# Side-chain substitutions in a minibinder against a hydrogenase maturation protease

A proline on the target, the hydrogenase maturation protease from Chloroflexales, lay against a cluster of phenylalanines from the starting design, a three-helix minibinder of 63 residues. All structures and effects described here were computed, and none was measured experimentally.

Target sequence: MPVRRLSAIGYRLSAMVVGYGSALRGDDAAGARVAATVARWDLPGVRAVAAHQLTPELAEPLSRAGLAIFVDARVGGGGVRLRALRPATALSSLDMHIGDPAALLALAHALYGRAPRAWMITLPAQQFTLGAPLSPLTRRALPVARRRIRRLIESAR

Starting binder: MSEVLKNFFNVDWDAMSPEDRKKKRKAMKKFIKRVREVLKEKPDNEELQELLDLALEWLAENP

Here is the predicted structure of the unmutated complex.
């Protein structure tokens, strides 16, 4: 490993996982809960962020990642879903995509000249009552989401 | 547009620790600097100009 291998020039991440949602509203916590667990895996070159919502300053670290994985709750049943993401086509469409990972990826490209390949993982969700715990539906989906994330990270290497 | 973009900056600021607030302000200052650099090359980008104005307003409201 010559001079540029790792942390001294560690502007590149192999993957960034962003899970978002309110911890105070039942199943809406799903994405953040998954991201918090991924952070505890302490995988080299992987950064995981648990947040209440997506914010524009995330564009910079996303621009340095090879892979992005966004994790959120989805109203309704079914299982954990994976969907490949594309950046929004232009910033002028941001208001149609506010709070959407596609808008954040477009911002990363506009400001920093690149955006990672990205996936959206959604967990099924049915209970959003203030103060409620995770429903059994969402709770059973957590390990499935974590396995999907691990596979994505491993195949991107 | 401006109301939608303000939602991008809408975080639970009052619930954040002093250390997390400091990190957020620092990250926002870096974001502002980068937006200004891009606007020098693309001064006609109205969306980035609005985003800059909102980020500056946010920073002023969150000292």
């Amino acid at each position: 490993m010559p001079v540029r291998r790792l942390s001294a020039i560690g502007y590149r991440l192999s993957a960034m996982v962003v899970g978002y949602g309110s911890a105070l509203r039942g199943d809406d916590a799903a994405g953040a809960r998954v991201a918090a667990t991924v952070a505890r895996w302490d995988l080299p070159g992987v950064r995981a962020v648990a947040a209440h919502q997506l914010t524009p300053e995330l564009a910079e670290p996303l621009s340095r990642a090879g892979l992005a994985i966004f994790v959120d709750a989805r109203v309704g049943g079914g299982g954990v879903r994976l969907r490949a993401l594309r950046p929004a086509t232009a910033l002028s469409s941001l208001d149609m995509h506010i709070g959407d990972p596609a808008a954040l990826l477009a911002l990363a490209h506009a400001l920093y000249g690149r955006a990672p390949r990205a996936w959206m993982i959604t967990l099924p969700a049915q209970q959003f009552t203030l103060g409620a715990p995770l429903s059994p539906l969402t709770r059973r989906a957590l390990p499935v989401a974590r396995r999907r994330i691990r596979r994505l990270i491993e195949s991107a290497r | 547009m401006s109301e939608v973009l303000k939602n991008f900056f809408n975080v639970d600021w009052d619930a954040m620790s002093p250390e997390d607030r400091k990190k957020k302000r620092k990250a926002m200052k870096k974001f502002i600097k980068r937006v200004r650099e891009v606007l020098k090359e693309k001064p006609d980008n109205e969306e980035l100009q609005e985003l800059l104005d909102l980020a500056l307003e946010w920073l002023a409201e969150n000292p």

The proline, target P56, was flanked by polar Q53 and acidic E57, and the site extended over a hydrophobic surface that included target L91, I98, L107 and L111. Each step modified the template, meaning the best design up to that point. Residues belong to the binder unless assigned to the target.

## Step 1: N7L, F31I, R34V and E47F

N7 grazed target Q53, F31 covered target P56, L107 and L111, R34 engaged target L111 and Y112, and E47 lay against target L91 and S92. The substitutions probably left the binder binding less tightly, according to the prediction, and were discarded. No reliable pose emerged, and no single change could be blamed.

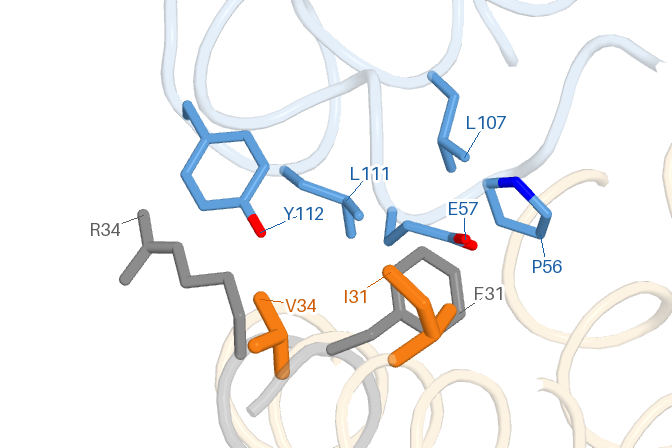
F31I and R34V near target P56, L107, L111 and Y112, with old side chains gray, new ones orange and target residues blue. These views use one predicted model apiece and draw its polar contacts as dashes; some don't hold up in repeat predictions, and the text doesn't count them.

## Step 2: R34I

R34, in helix 2, hydrogen-bonded to the backbone of target L111 and rested against target L111 and Y112. The takeaway for R34I was that predicted binding deteriorated sharply. The variant could not be placed with confidence. Isoleucine has neither arginine's reach nor its side-chain donors, suggesting that the hydrogen bond helped anchor helix 2.

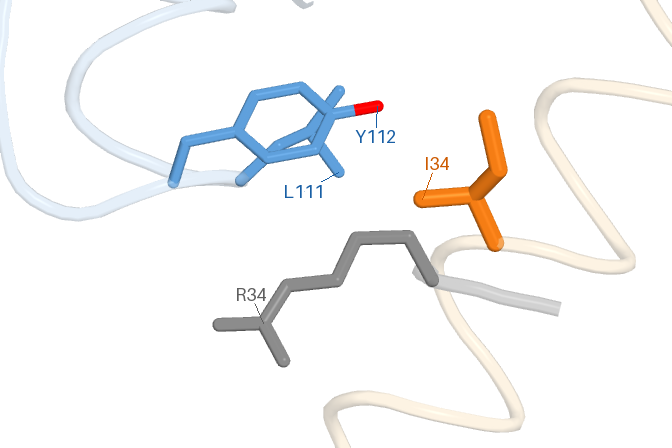
R34I beside target L111 and Y112.

## Step 3: V4Q and F31P

V4, in helix 1, touched target I98, while F31, in helix 2, spanned target P56, L107 and L111. The binder with this pair was a far weaker predicted hit than the template. Its position was uncertain. Proline may have distorted helix 2 while removing the aromatic contact, although V4Q could have contributed.

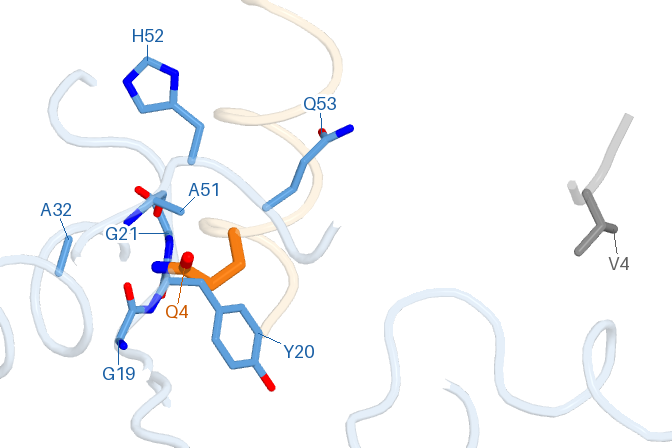
V4Q, with the variant laid onto the template's pose, shown with target residues including Y20, H52 and Q53.

## Step 4: V4I, R34E, V35F and L48F

V4 contacted target I98, and R34, V35 and L48 converged on target L111, with L48 also reaching target L91. These substitutions were expected to leave the binder binding much less tightly. No dependable complex was obtained. Charge reversal at position 34 and crowding by the new rings were both plausible causes.

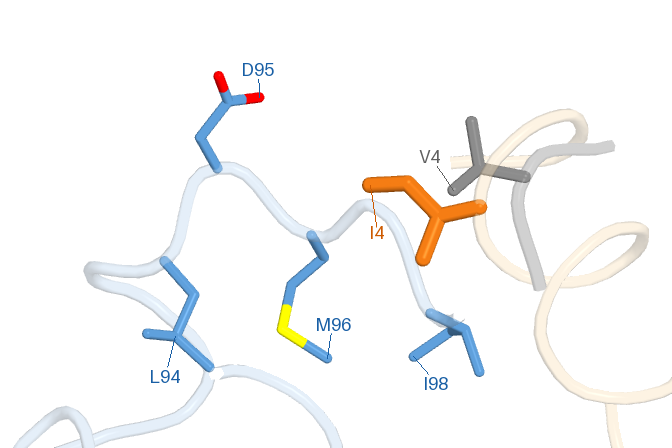
V4I near target L94, D95, M96 and I98.

## Step 5: V4K

V4 made a small hydrophobic contact with target I98, in a loop near target D95. The finding for V4K was that predicted binding improved greatly, and the variant became the template.

K4 only brushed target D95 and I98, but M1 now lay against target D95, and F8 gained target L54 and L107. A positive charge near the aspartate may have helped helix 1 settle, as the lysine's own light contacts hardly explained the gain.

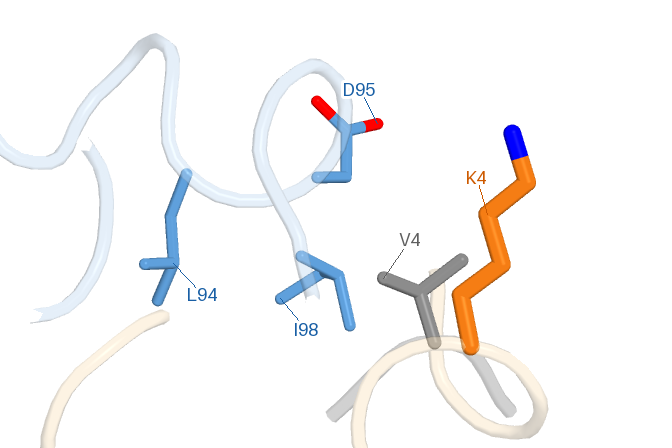
V4K beside target L94, D95 and I98.

## Step 6: D12E, K30M, R34V and L48M

Loop residue D12 touched target H52, K30 skimmed target E60, R34 bonded to target L111, and L48 met target L91 and L111. The resulting binder was a much weaker computed hit than the template and lacked a trustworthy pose. Loss of the arginine was the leading suspect, given step 2.

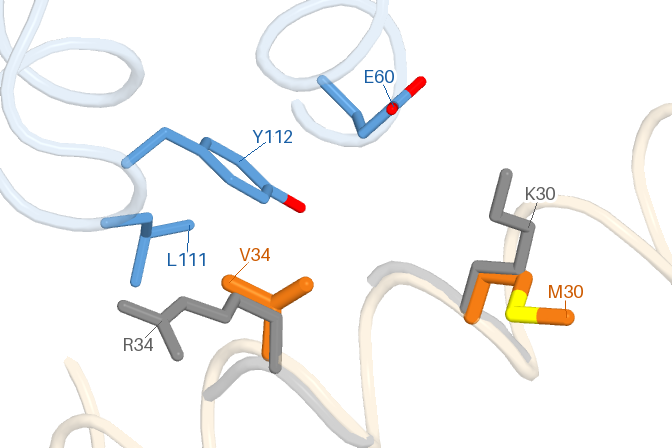
R34V and K30M, superposed on the template's pose, with target E60, L111 and Y112.

## Step 7: L5R, F9L, A27E and L51I

L5 rested on target L94 and I98, F9 on target P56, and A27 on target E57, while L51 grazed target L94 and L107. In the model, these changes left the binder binding far less tightly.

The pose shifted, R5 and L9 made no lasting contact, and I51 met target M96. E27 sat against target E57, so charge repulsion may have compounded the loss of hydrophobic packing.

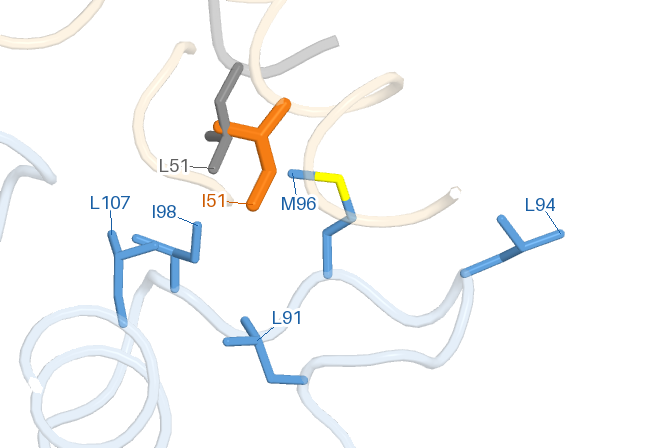
L51I among target L91, L94, M96, I98 and L107.

## Step 8: F8L and F9I

Near the end of helix 1, F8 contacted target L54, T55, P56, I98 and L107, and F9 shared target P56. The conclusion for this pair was that computed binding deteriorated severely.

Neither replacement kept a steady contact. The binder moved, bringing L51 onto target L107 but breaking the backbone hydrogen bonds from N7 and N10 to target Q53. Smaller aliphatic side chains apparently could not replace both rings.

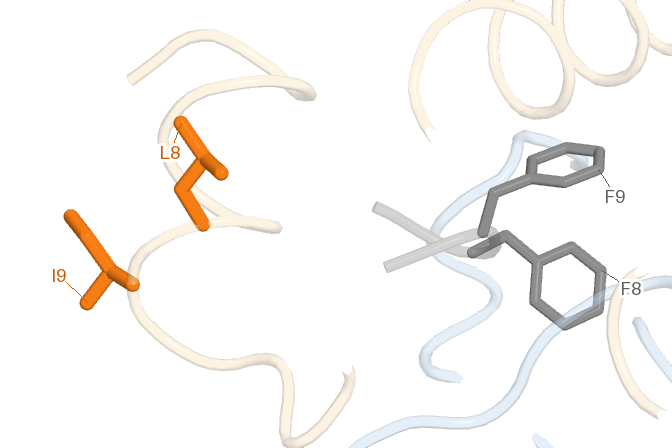
F8L and F9I, with the old binder laid onto the new pose and no target residue near enough to be drawn.

## Step 9: N7D, F8K, V35P and L48I

The N7 backbone bonded to target Q53, F8 occupied the hydrophobic patch beside target P56, and V35 and L48 flanked target L111. The binder carrying this set was a far weaker predicted hit than the template. No convincing placement was found. A charge in that patch or a proline within helix 2 could have been responsible.

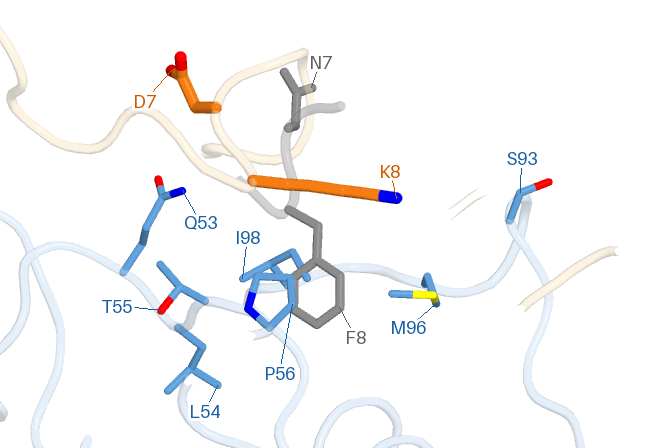
F8K and N7D near target Q53, L54, P56 and I98.

## Step 10: N10V

N10, in the loop after helix 1, bonded through its backbone to target Q53. N10V probably loosened binding, by the model's account. V10 kept the bond, but contacts were lost between M1 and target D95, F8 and target I98, and M28 and target E57. The branched valine may have altered the loop's conformation and displaced the neighbouring helices.

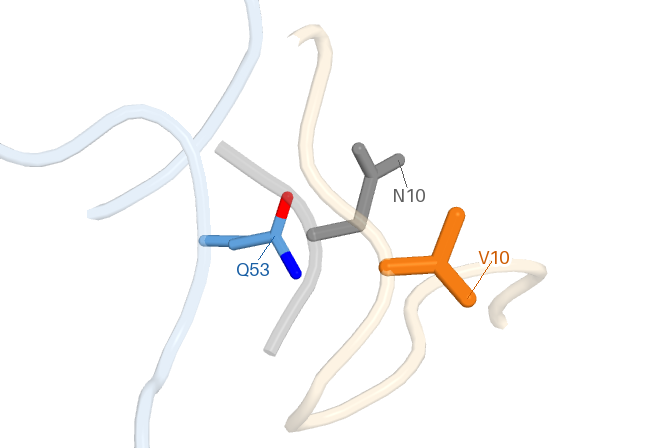
N10V beside target Q53.

## Step 11: K30R and F31L

K30 lightly touched target E60, and F31 covered target P56, E57, L107 and L111. The takeaway here was that predicted binding held steady, and the template was retained.

R30 formed a salt bridge with target E60, whereas L31 kept only target P56. L51 gained target L107, and M28 lost target E57. The new ion pair may have offset the reduced packing, but neither substitution was tested alone.

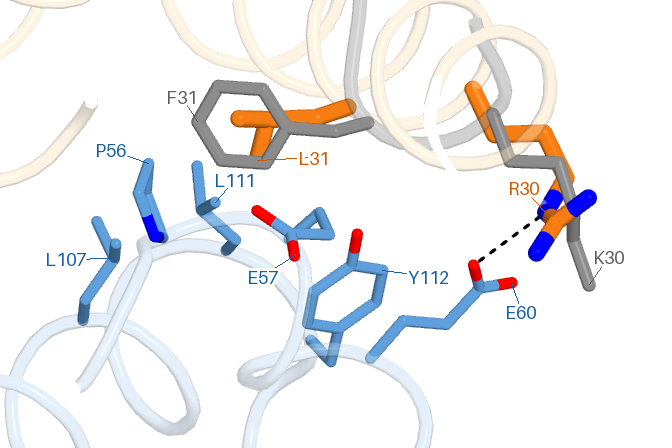
F31L and K30R with target P56, E57, E60, L107 and L111.

## Step 12: M1H, K4W, D12Y and R34V

M1 lay on target D95, K4 brushed target D95 and I98, D12 met target H52, and R34 held target L111 and Y112. This binder was a much weaker modelled hit than the template, with no well-defined pose. It lacked both K4 and R34, which single substitutions had shown to matter, so either loss may have contributed.

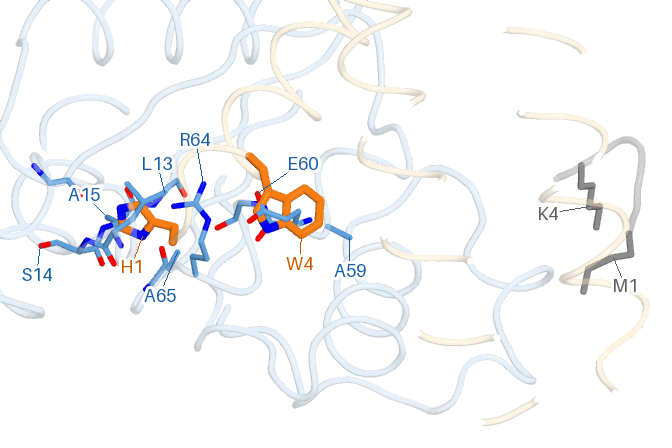
K4W and M1H, overlaid on the template's pose, with target residues including L13, M16, E60 and R64.

## Step 13: F8W and E46P

F8 sat among target L54, T55, P56, I98 and L107, while E46, in helix 3, had no persistent target contact. The pair was predicted to leave the binder binding more tightly, and both substitutions entered the template.

W8 hydrogen-bonded to the backbone of target L54 and, through its own backbone, to target Q53. It also reached target L94, A103 and L104. The larger indole, with its NH donor, likely suited this hydrophobic pocket edged by backbone. P46 stayed off the interface, although an indirect effect could not be excluded.

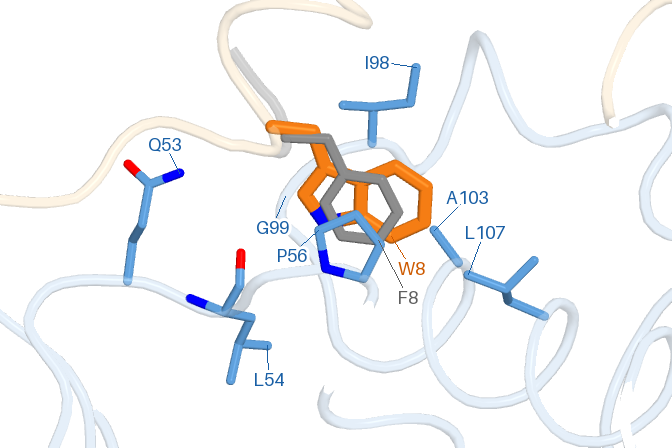
F8W among target Q53, L54, P56, I98, A103 and L107.

## Step 14: V35L, E47L, E50M and L56K

V35 touched target L111 and E47 touched target L91, while E50 and L56, in helix 3, had no steady target partner. The result for this set was that modelled binding improved, and all four were carried forward.

L35 kept target L111, L47 spanned target L91 and L94, and A27 lost its packing against target E57. M50 and K56 remained unengaged. Replacing a carboxylate with leucine beside target leucines was a plausible benefit, but its share was not isolated.

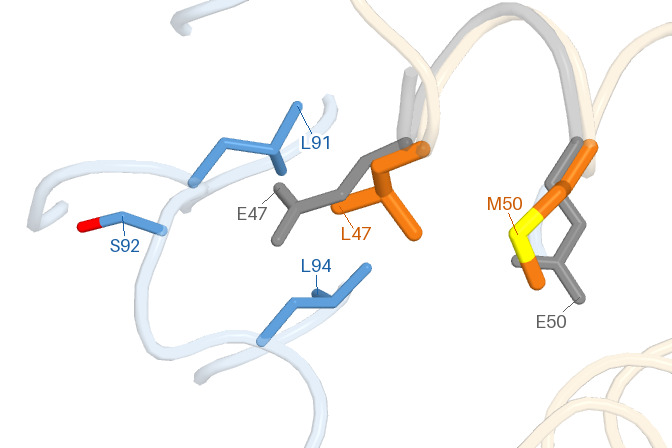
E47L and E50M with target L91, S92 and L94.

## Step 15: K24A, A27S, M28A and F31Y

K24 formed a salt bridge with target E57 and a hydrogen bond to target T55. M28, F31 and, marginally, A27 also touched that glutamate, with F31 extending to target P56, L107 and L111. The binder with these changes was a far weaker predicted hit than the template.

It could not be reliably positioned. Removing the lysine's polar bonds or placing a hydroxyl near the target leucines might have undermined the helix 2 interface.

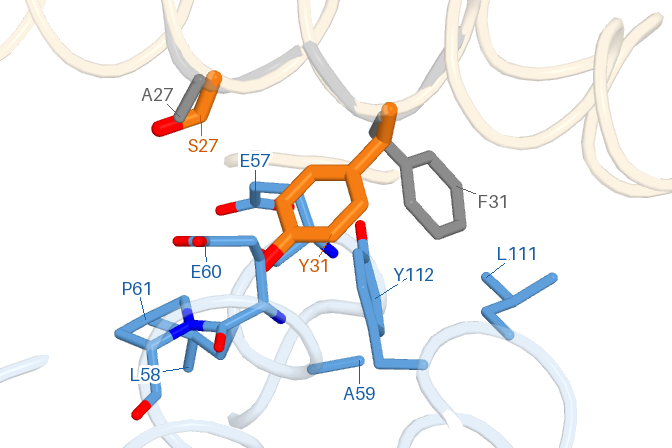
F31Y and A27S, laid onto the template's pose, near target E57, E60, L111 and Y112.

## Step 16: L5K and F9Q

L5 lay against target I98, and F9 against target P56. These substitutions were expected to leave the binder binding much less tightly.

K5 still touched target I98, but Q9 disengaged and the pose shifted. W8 exchanged its bonds to target Q53 and L54 for one to the backbone of target M96. The hydrophobic neighbours of W8 had probably helped keep it seated.

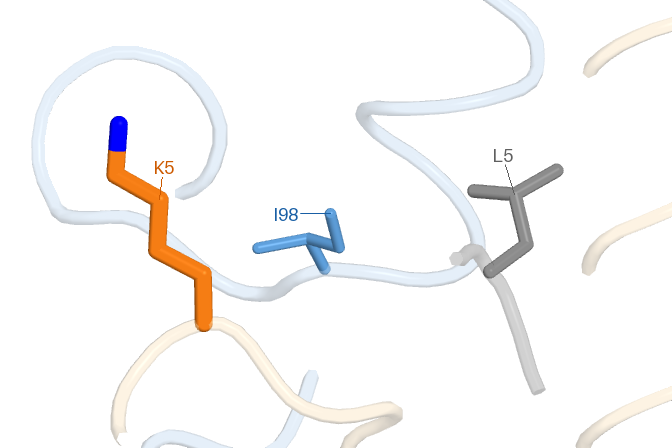
L5K beside target I98, with the old binder superposed on the new pose.

## Step 17: L47I

L47, in helix 3, bridged target L91 and L94. The finding for L47I was that computed binding held steady, so leucine stayed. I47 touched only target L91, while L51 gained target L107, perhaps compensating for the shorter reach.

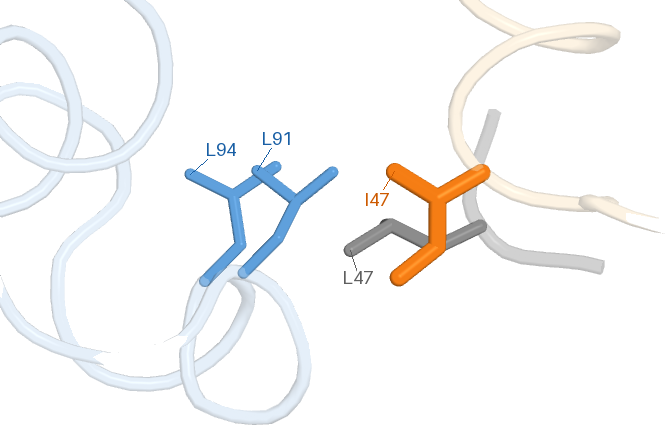
L47I beside target L91 and L94.

## Step 18: L5M, N10D, R34A and L47V

L5 contacted target I98, N10 and R34 bonded to target Q53 and L111 respectively, and L47 met target L91 and L94. This binder was a much weaker computed hit than the template.

In a shifted pose, M5 met target H97, D10 only grazed target Q53, V47 lost target L94, and W8 lost its bond to target Q53. A34 still touched target L111 and Y112 but made no hydrogen bond, consistent with an anchoring role for arginine, although the causes could not be separated.

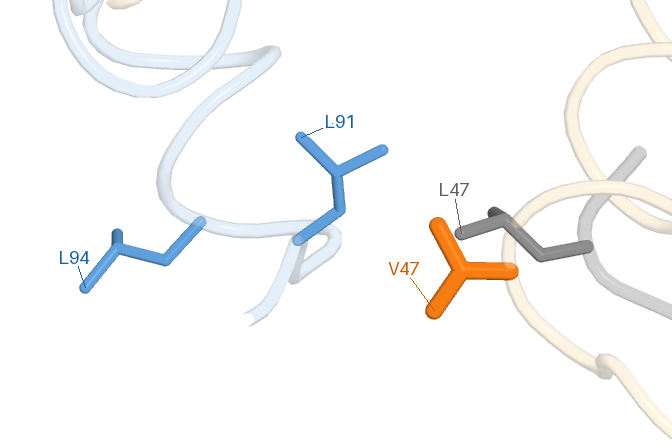
L47V near target L91 and L94.

## The resulting design

The best design came from step 14 and carried V4K, F8W, V35L, E46P, E47L, E50M and L56K. It was predicted to bind far better than the starting binder, through a confidently modelled interface.

Final binder: MSEKLKNWFNVDWDAMSPEDRKKKRKAMKKFIKRLREVLKEKPDNPLLQMLLDLAKEWLAENP

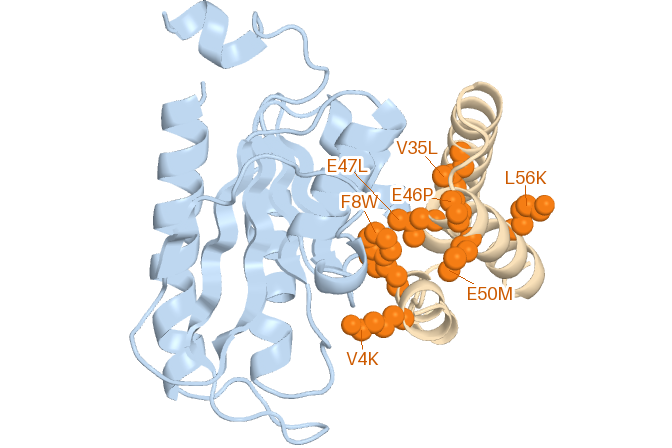
The whole final complex, with the target pale blue, the binder pale orange and side chains that differ from the start as orange spheres.

## What the target wanted from a binder

The predictions favored a large aromatic at position 8, best of all a tryptophan that packed between target P56, I98 and L107 and bonded to the backbone of target L54. Hydrophobic L5 and F9 flanked it, lysine outperformed valine at position 4 near target D95, and asparagine outperformed valine at position 10 beside target Q53.

On helix 2, the favored arrangement had R34 bonded to the backbone of target L111, K24 paired with target E57, and F31 across target P56 and the nearby leucines. Leucine was tolerated at position 31 alongside K30R. Aliphatic side chains at positions 35, 38, 47 and 48 covered target L91, L94 and L111, with leucine and isoleucine comparable at 47.

The predictions argued most directly against replacing R34. On the less specific evidence of combined substitutions, they also disfavored smaller or polar residues at positions 8 and 9, a charge at position 5, an acid facing target E57, and proline within helix 2.